Side-chain changes in a minibinder designed against CutA

The target was the divalent-cation tolerance protein CutA from Deefgea: MTTPTEILIVWCNCPDHATATHLASGLVKEKLAACVNVLPAVESIYHWENRLENATEVPLMIKTTRANYCQLENWLQTHHPYTIAEIIATPVTAGLPAYLNWVRTATAENI

The starting design was an 81-residue helical minibinder: MISFARLDPYVRSLYESYLRRGGSPRLALAVLKILLQEEYYDEAAEFYREAIRRHPRNEDVREYGRRIREALRRERRRRQQ

The predicted pose of the binder on its target:
Amino acid sequence: MTTPTEILIVWCNCPDHATATHLASGLVKEKLAACVNVLPAVESIYHWENRLENATEVPLMIKTTRANYCQLENWLQTHHPYTIAEIIATPVTAGLPAYLNWVRTATAENI
Amino acid sequence: MISFARLDPYVRSLYESYLRRGGSPRLALAVLKILLQEEYYDEAAEFYREAIRRHPRNEDVREYGRRIREALRRERRRRQQ
């Protein structure tokens, strides 16, 4: 039986690299994410309005906490260029304790 | 008539991606959203004319015509205060 993790990996695809770096910087500046990796571009294949679409997208790999997720999601919906942004989260089930603790402190509200 | 040169580099890059990649409706909507959100209302109006020409039957693109008109009206009222 696995205890729910406090740390999440959030995935979000962007239309180009400039969007990806803009969003990544914003998330870190707002302390909604401890770290965001801007990955190499991918080819996204999907149906949209009865058409098979093929788009180049730049993925973000976002490290954050469960506590920040709702605020992070709202921030992304506001700032992401797409009306329906691809935002999904997976729990971190194991990790280096010092690193996981860093994610918590980097996204905690400092007083 | 209206220069896109004054856009923040990120916003201009998104617009250029739209042009370079064949002008998909999803990218058109992305450009329109960000131009309005960043308050580039004149540029939004100019881009809208191109977007509607390329996507005349797209309901979401057409709705931006109303939203841009409303935003321009609000901007004019703010300037008069």

The site on CutA comprised Pro15 to His22, the stretch from Gln77 to Ile84, and the strand residues Tyr46, Thr56 and Glu57. The binder faced it with its first helix (Tyr10, Leu14, Ser17, Arg21) and its second (Arg26, Ala30, Lys33, Ile34, Gln37). All structures and effects on binding came from a prediction model and are presumably reasonable estimates, but none was measured. Each round was built on and compared with the parent, the best design up to that point.

In round 1, Ala30Ser gave a large predicted loss. The alanine had rested against target Pro81 and Tyr82, whereas the variant could not be placed reliably on CutA. A hydroxyl is costly to bury without a partner, which may have mattered in this parent.

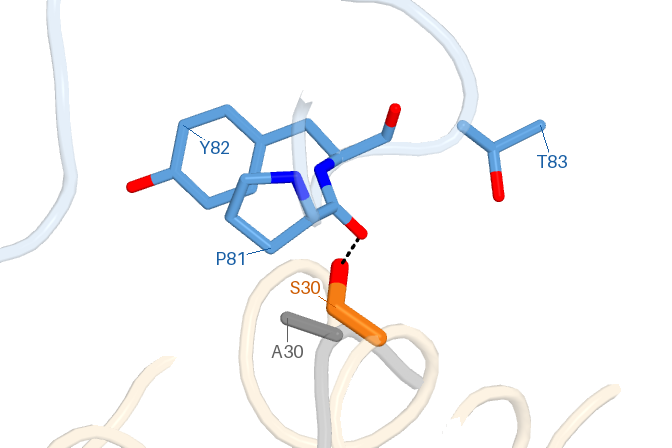
Ala30Ser beside target Pro81, Tyr82 and Thr83, with the old side chain in gray, the new one in orange and target residues in blue. Throughout, dashed lines are the polar contacts of just the one model drawn; the discussion ignores those that don't recur across predictions.

Round 2 tested Ala30Leu, and predicted binding was much weaker, with no dependable pose. Leucine kept the position nonpolar but added three carbons, probably more than the space against target Pro81 and Tyr82 could hold.

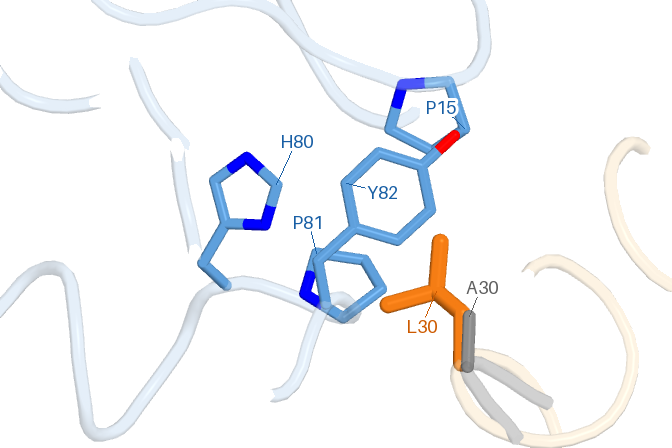
Ala30Leu laid onto the earlier design's pose, with target Pro15, His80, Pro81 and Tyr82.

Round 3 combined Leu14Tyr with Leu29Phe and was predicted to be very harmful. Binder Leu14 had lain against target Pro15 and Pro81, while Leu29 only grazed Pro81. The variant had no well-defined placement. Either aromatic ring might have crowded the prolines, but the two changes were not tested separately.

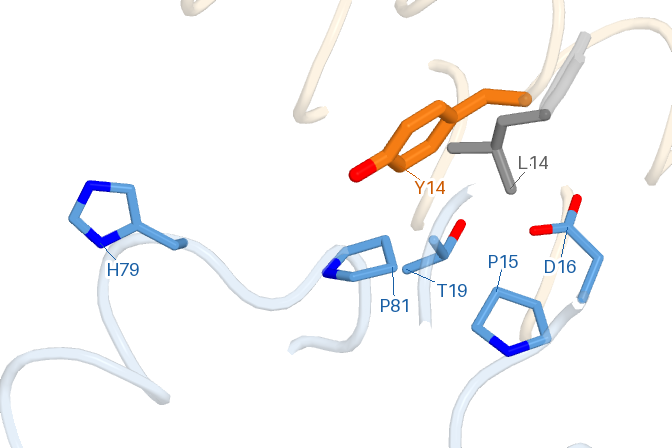
Leu14Tyr with target Pro15, Asp16, Thr19, His79 and Pro81.

In round 4, Ser17Thr produced a predicted gain and was carried forward. The serine had formed a hydrogen bond with target Asp16. Threonine kept that bond and also nestled against the aspartate, while binder Arg21 gained contact with target Thr56. The extra methyl group plausibly filled a little space without sacrificing the hydroxyl.

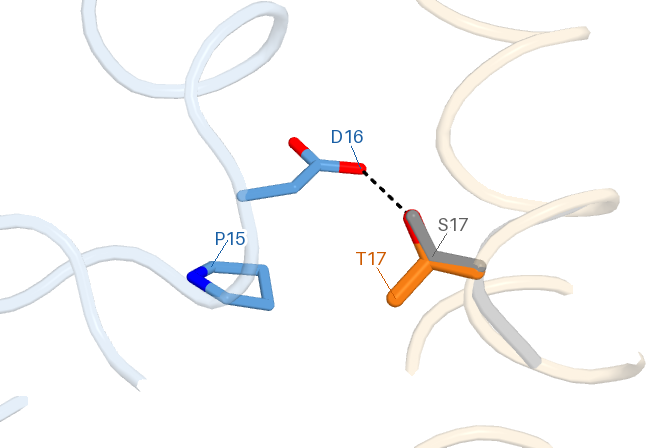
Ser17Thr with target Pro15 and Asp16.

With Tyr10Ser in round 5, predicted affinity was far lower. The tyrosine ring had covered Ala18 and His22 on a target helix, and the model found no convincing complex without it. Serine was presumably too short to reach across this surface.

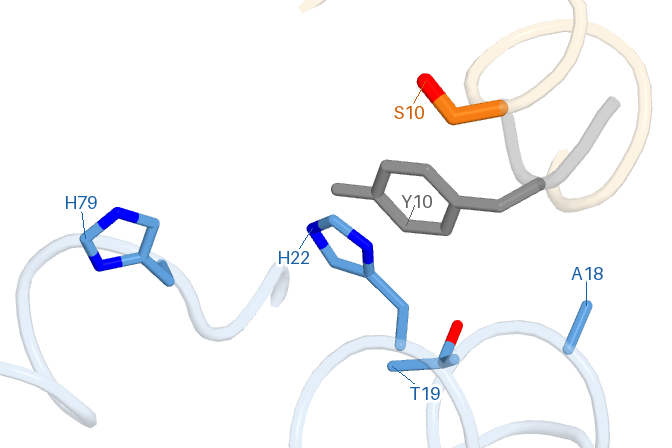
Tyr10Ser with target Ala18, Thr19, His22 and His79.

Round 6 introduced Thr17His, for a large predicted loss. The threonine had both touched and hydrogen-bonded to target Asp16, whereas the variant's position on CutA was uncertain. Histidine can also donate a hydrogen bond, but its bulkier ring probably could not do so from where a short hydroxyl side chain had fitted.

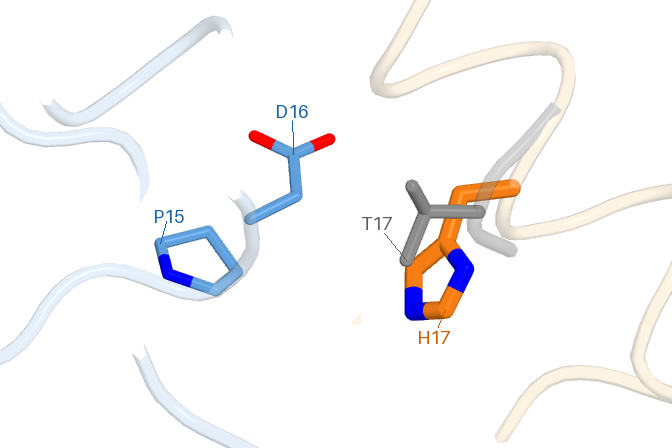
Thr17His with target Pro15 and Asp16.

In round 7, Tyr10Trp made predicted binding stronger, and the variant became the parent. Tryptophan retained the tyrosine's contacts with target Ala18 and His22 and added Thr19. Together with the serine result, this suggested that the face of this target helix rewarded a broad, flat ring.

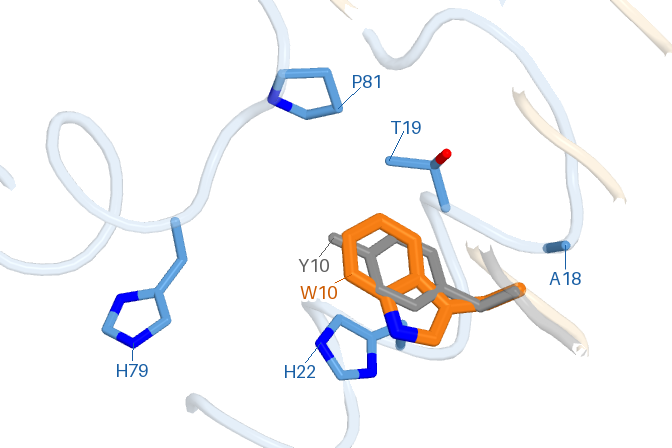
Tyr10Trp with target Ala18, Thr19, His22, His79 and Pro81.

Round 8 paired Trp10Asn with Arg26Pro, and predicted affinity fell steeply. No reliable complex emerged. The first change removed the ring from target Ala18, Thr19 and His22. The second removed an arginine that had touched target Tyr82 and hydrogen-bonded to Tyr46 and the backbone of Ile84. Proline can supply neither bond and may also disturb a helix, so either change could have been responsible.

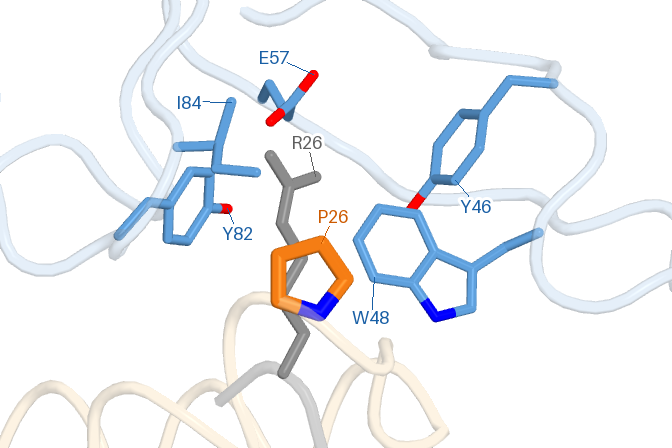
Arg26Pro with target Tyr46, Trp48, Glu57, Tyr82 and Ile84.

Round 9 returned to Ala30Leu, now alongside Trp10 and Thr17, and it was predicted to be very harmful. The alanine's fit against target Pro81 and Tyr82 again gave way to an uncertain pose. The gains on the binder's first helix apparently did not compensate for excess bulk here.

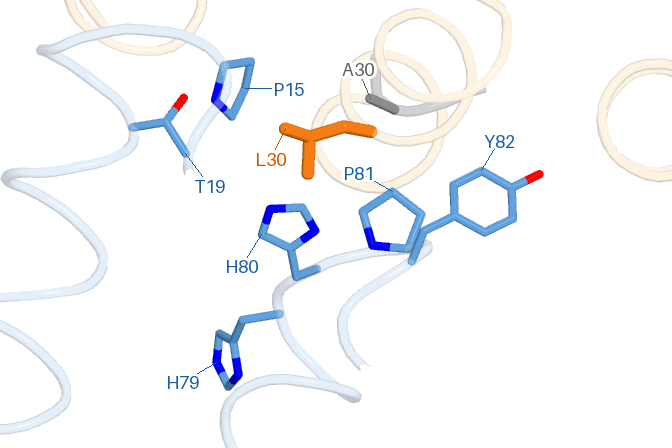
Ala30Leu with target Pro15, Thr19, His79, His80, Pro81 and Tyr82.

In round 10, Ile34Leu made predicted binding much weaker. Both side chains lay against target Pro81, so the contacts did not explain the loss. The two isomers branch at different carbons, and that difference in shape may have mattered.

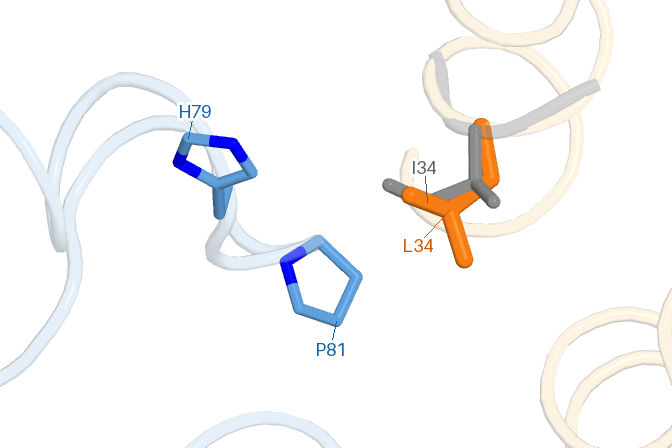
Ile34Leu with target His79 and Pro81.

Round 11 combined Pro25Leu with Ala30Ser, giving a predicted gain, and both changes were kept. Neither residue at binder position 25 touched the target consistently. Ser30 stayed against target Pro81 and formed a hydrogen bond to its backbone, although the alanine's contact with Tyr82 disappeared, as did the bond from binder Arg26 to the backbone of target Ile84.

The same serine had given a large predicted loss in round 1, before Trp10, Thr17 and Leu25 were present. Replacing the proline may have adjusted the binder's second helix so that the hydroxyl found a partner, or the earlier changes may have steadied the complex. Neither change in this round could be credited alone.

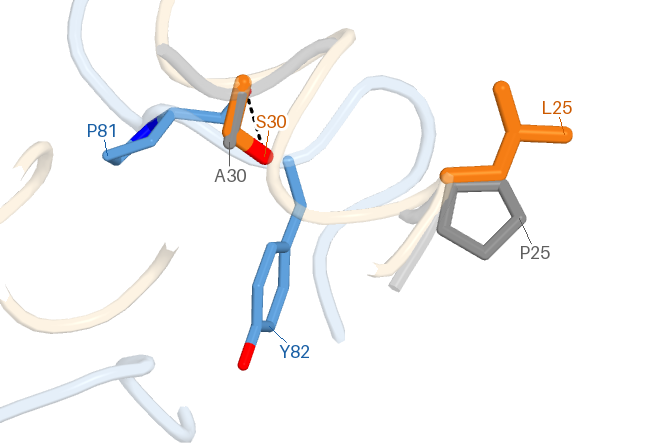
Ala30Ser and Pro25Leu, with target Pro81 and Tyr82.

Round 12 tried Ile34Leu in the new parent, and predicted affinity was far lower. This time leucine lost the contact with target Pro81 and only brushed His79. Binder Lys33 gained a hydrogen bond to the backbone of target Tyr82, which did not make up the difference. Losses in two parents suggested a preference for the shape of isoleucine over and above its hydrophobicity.

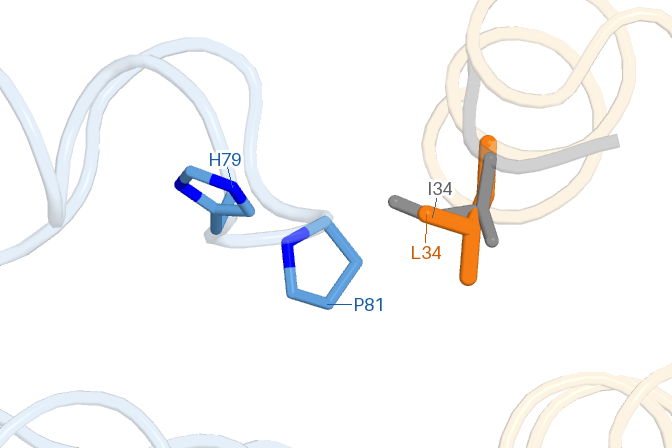
Ile34Leu with target His79 and Pro81.

In round 13, Arg26Phe together with Ile34Tyr brought a large predicted loss, and the binder could not be positioned with confidence. Arg26 had formed a salt bridge with target Glu57 and leaned on Tyr82, and phenylalanine had no charge to offer the glutamate. Tyrosine meanwhile put a large ring where Ile34 had met target Pro81. The share due to each change was unresolved.

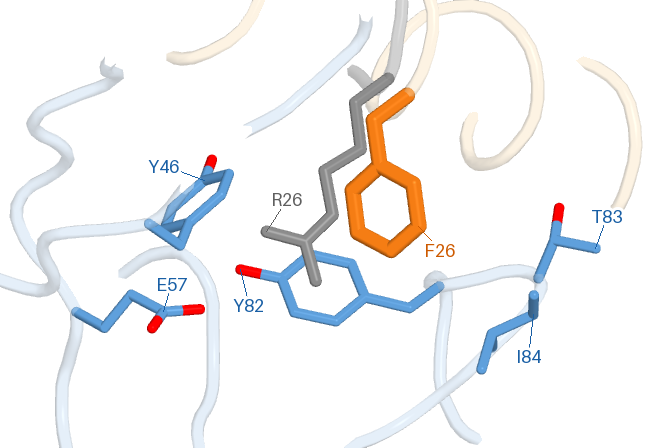
Arg26Phe with target Tyr46, Glu57, Tyr82, Thr83 and Ile84.

Trp10Arg, in round 14, was predicted to be very harmful. Arginine still reached target His22 but lost Ala18 and Thr19, and the return of the bond between binder Arg26 and the backbone of target Ile84 did not offset this. A long, flexible, charged side chain seemed a poor substitute for a rigid ring on this uncharged patch.

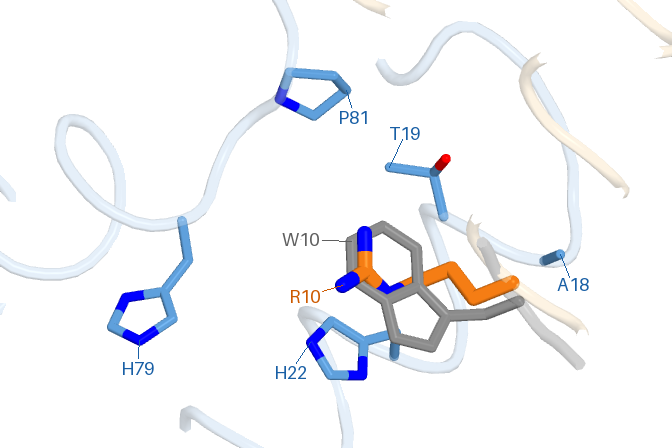
Trp10Arg with target Ala18, Thr19, His22, His79 and Pro81.

Round 15 combined Trp10Arg with Ser30Ala, and predicted binding was much weaker. Arg10 touched target Ala18 and His22 but missed Thr19, and Ala30 stayed against target Pro81 without the hydrogen bond. Binder Thr17 lost its close fit against target Asp16, while binder Arg26 again bonded to the backbone of target Ile84. Because Trp10Arg alone had already caused a large predicted loss, this round said little about the value of Ser30.

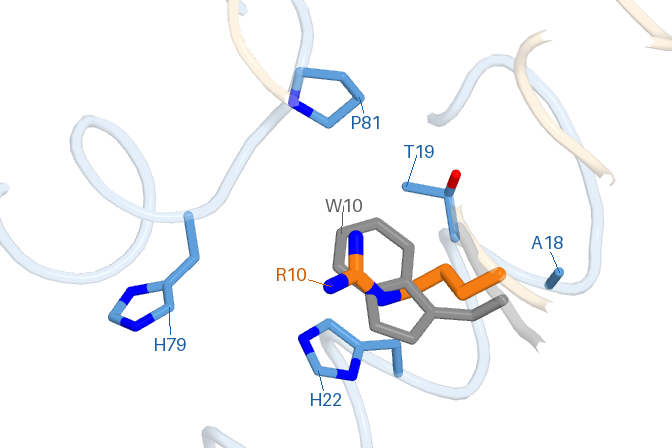
Trp10Arg with target Ala18, Thr19, His22, His79 and Pro81.

In round 16, Lys33Gln gave a large predicted loss. The lysine had donated hydrogen bonds to the backbone of target Gln77 and His80, where a target helix ends, whereas glutamine made only glancing contact with Pro81. Exposed carbonyls at a helix end suit a positive charge, and the shorter, neutral amide probably lacked both the reach and the attraction.

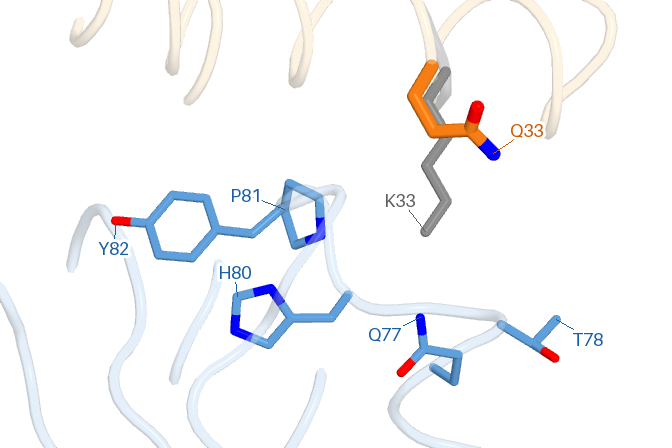
Lys33Gln with target Gln77, Thr78, His80, Pro81 and Tyr82.

The best design overall was that of round 11, carrying Tyr10Trp, Ser17Thr, Pro25Leu and Ala30Ser. Its predicted binding was much stronger than that of the starting design, and its interface was modelled with confidence. Its sequence was: MISFARLDPWVRSLYETYLRRGGSLRLALSVLKILLQEEYYDEAAEFYREAIRRHPRNEDVREYGRRIREALRRERRRRQQ

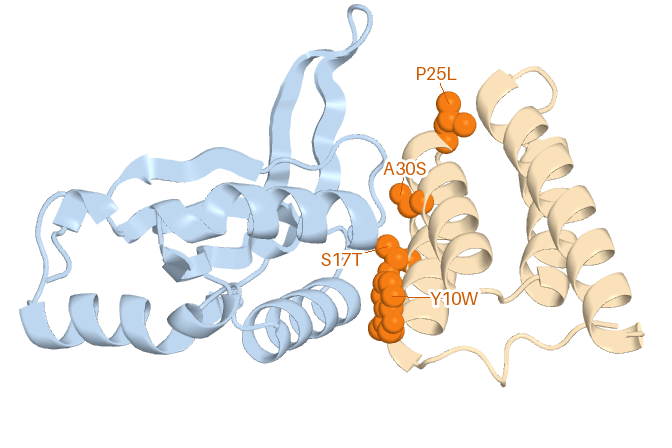
The final complex, with the target in pale blue, the binder in pale orange and the side chains that differ from the start as orange spheres.

On the binder's first helix, the predictions favored a broad aromatic ring at position 10, with tryptophan covering target Ala18, Thr19 and His22, and a short hydroxyl side chain at position 17, preferably threonine, facing target Asp16. Around target Pro81 they favored isoleucine at binder position 34 and a small residue at position 30, where serine was an improvement only in the company of Leu25, Trp10 and Thr17. They also favored lysine at position 33 for the backbone of target Gln77 and His80.

Four other binder residues completed the modelled interface: Leu14 against target Pro15 and Pro81, Arg26 paired with target Glu57, Arg21 bonded to the backbone of target Pro15 and Thr56, and Gln37 bonded to that of target Thr78. The first two were changed only in pairs and the other two not at all, so their individual importance remained uncertain. The predictions argued against serine or arginine at binder position 10, histidine at 17, leucine at 30 or 34, and glutamine at 33.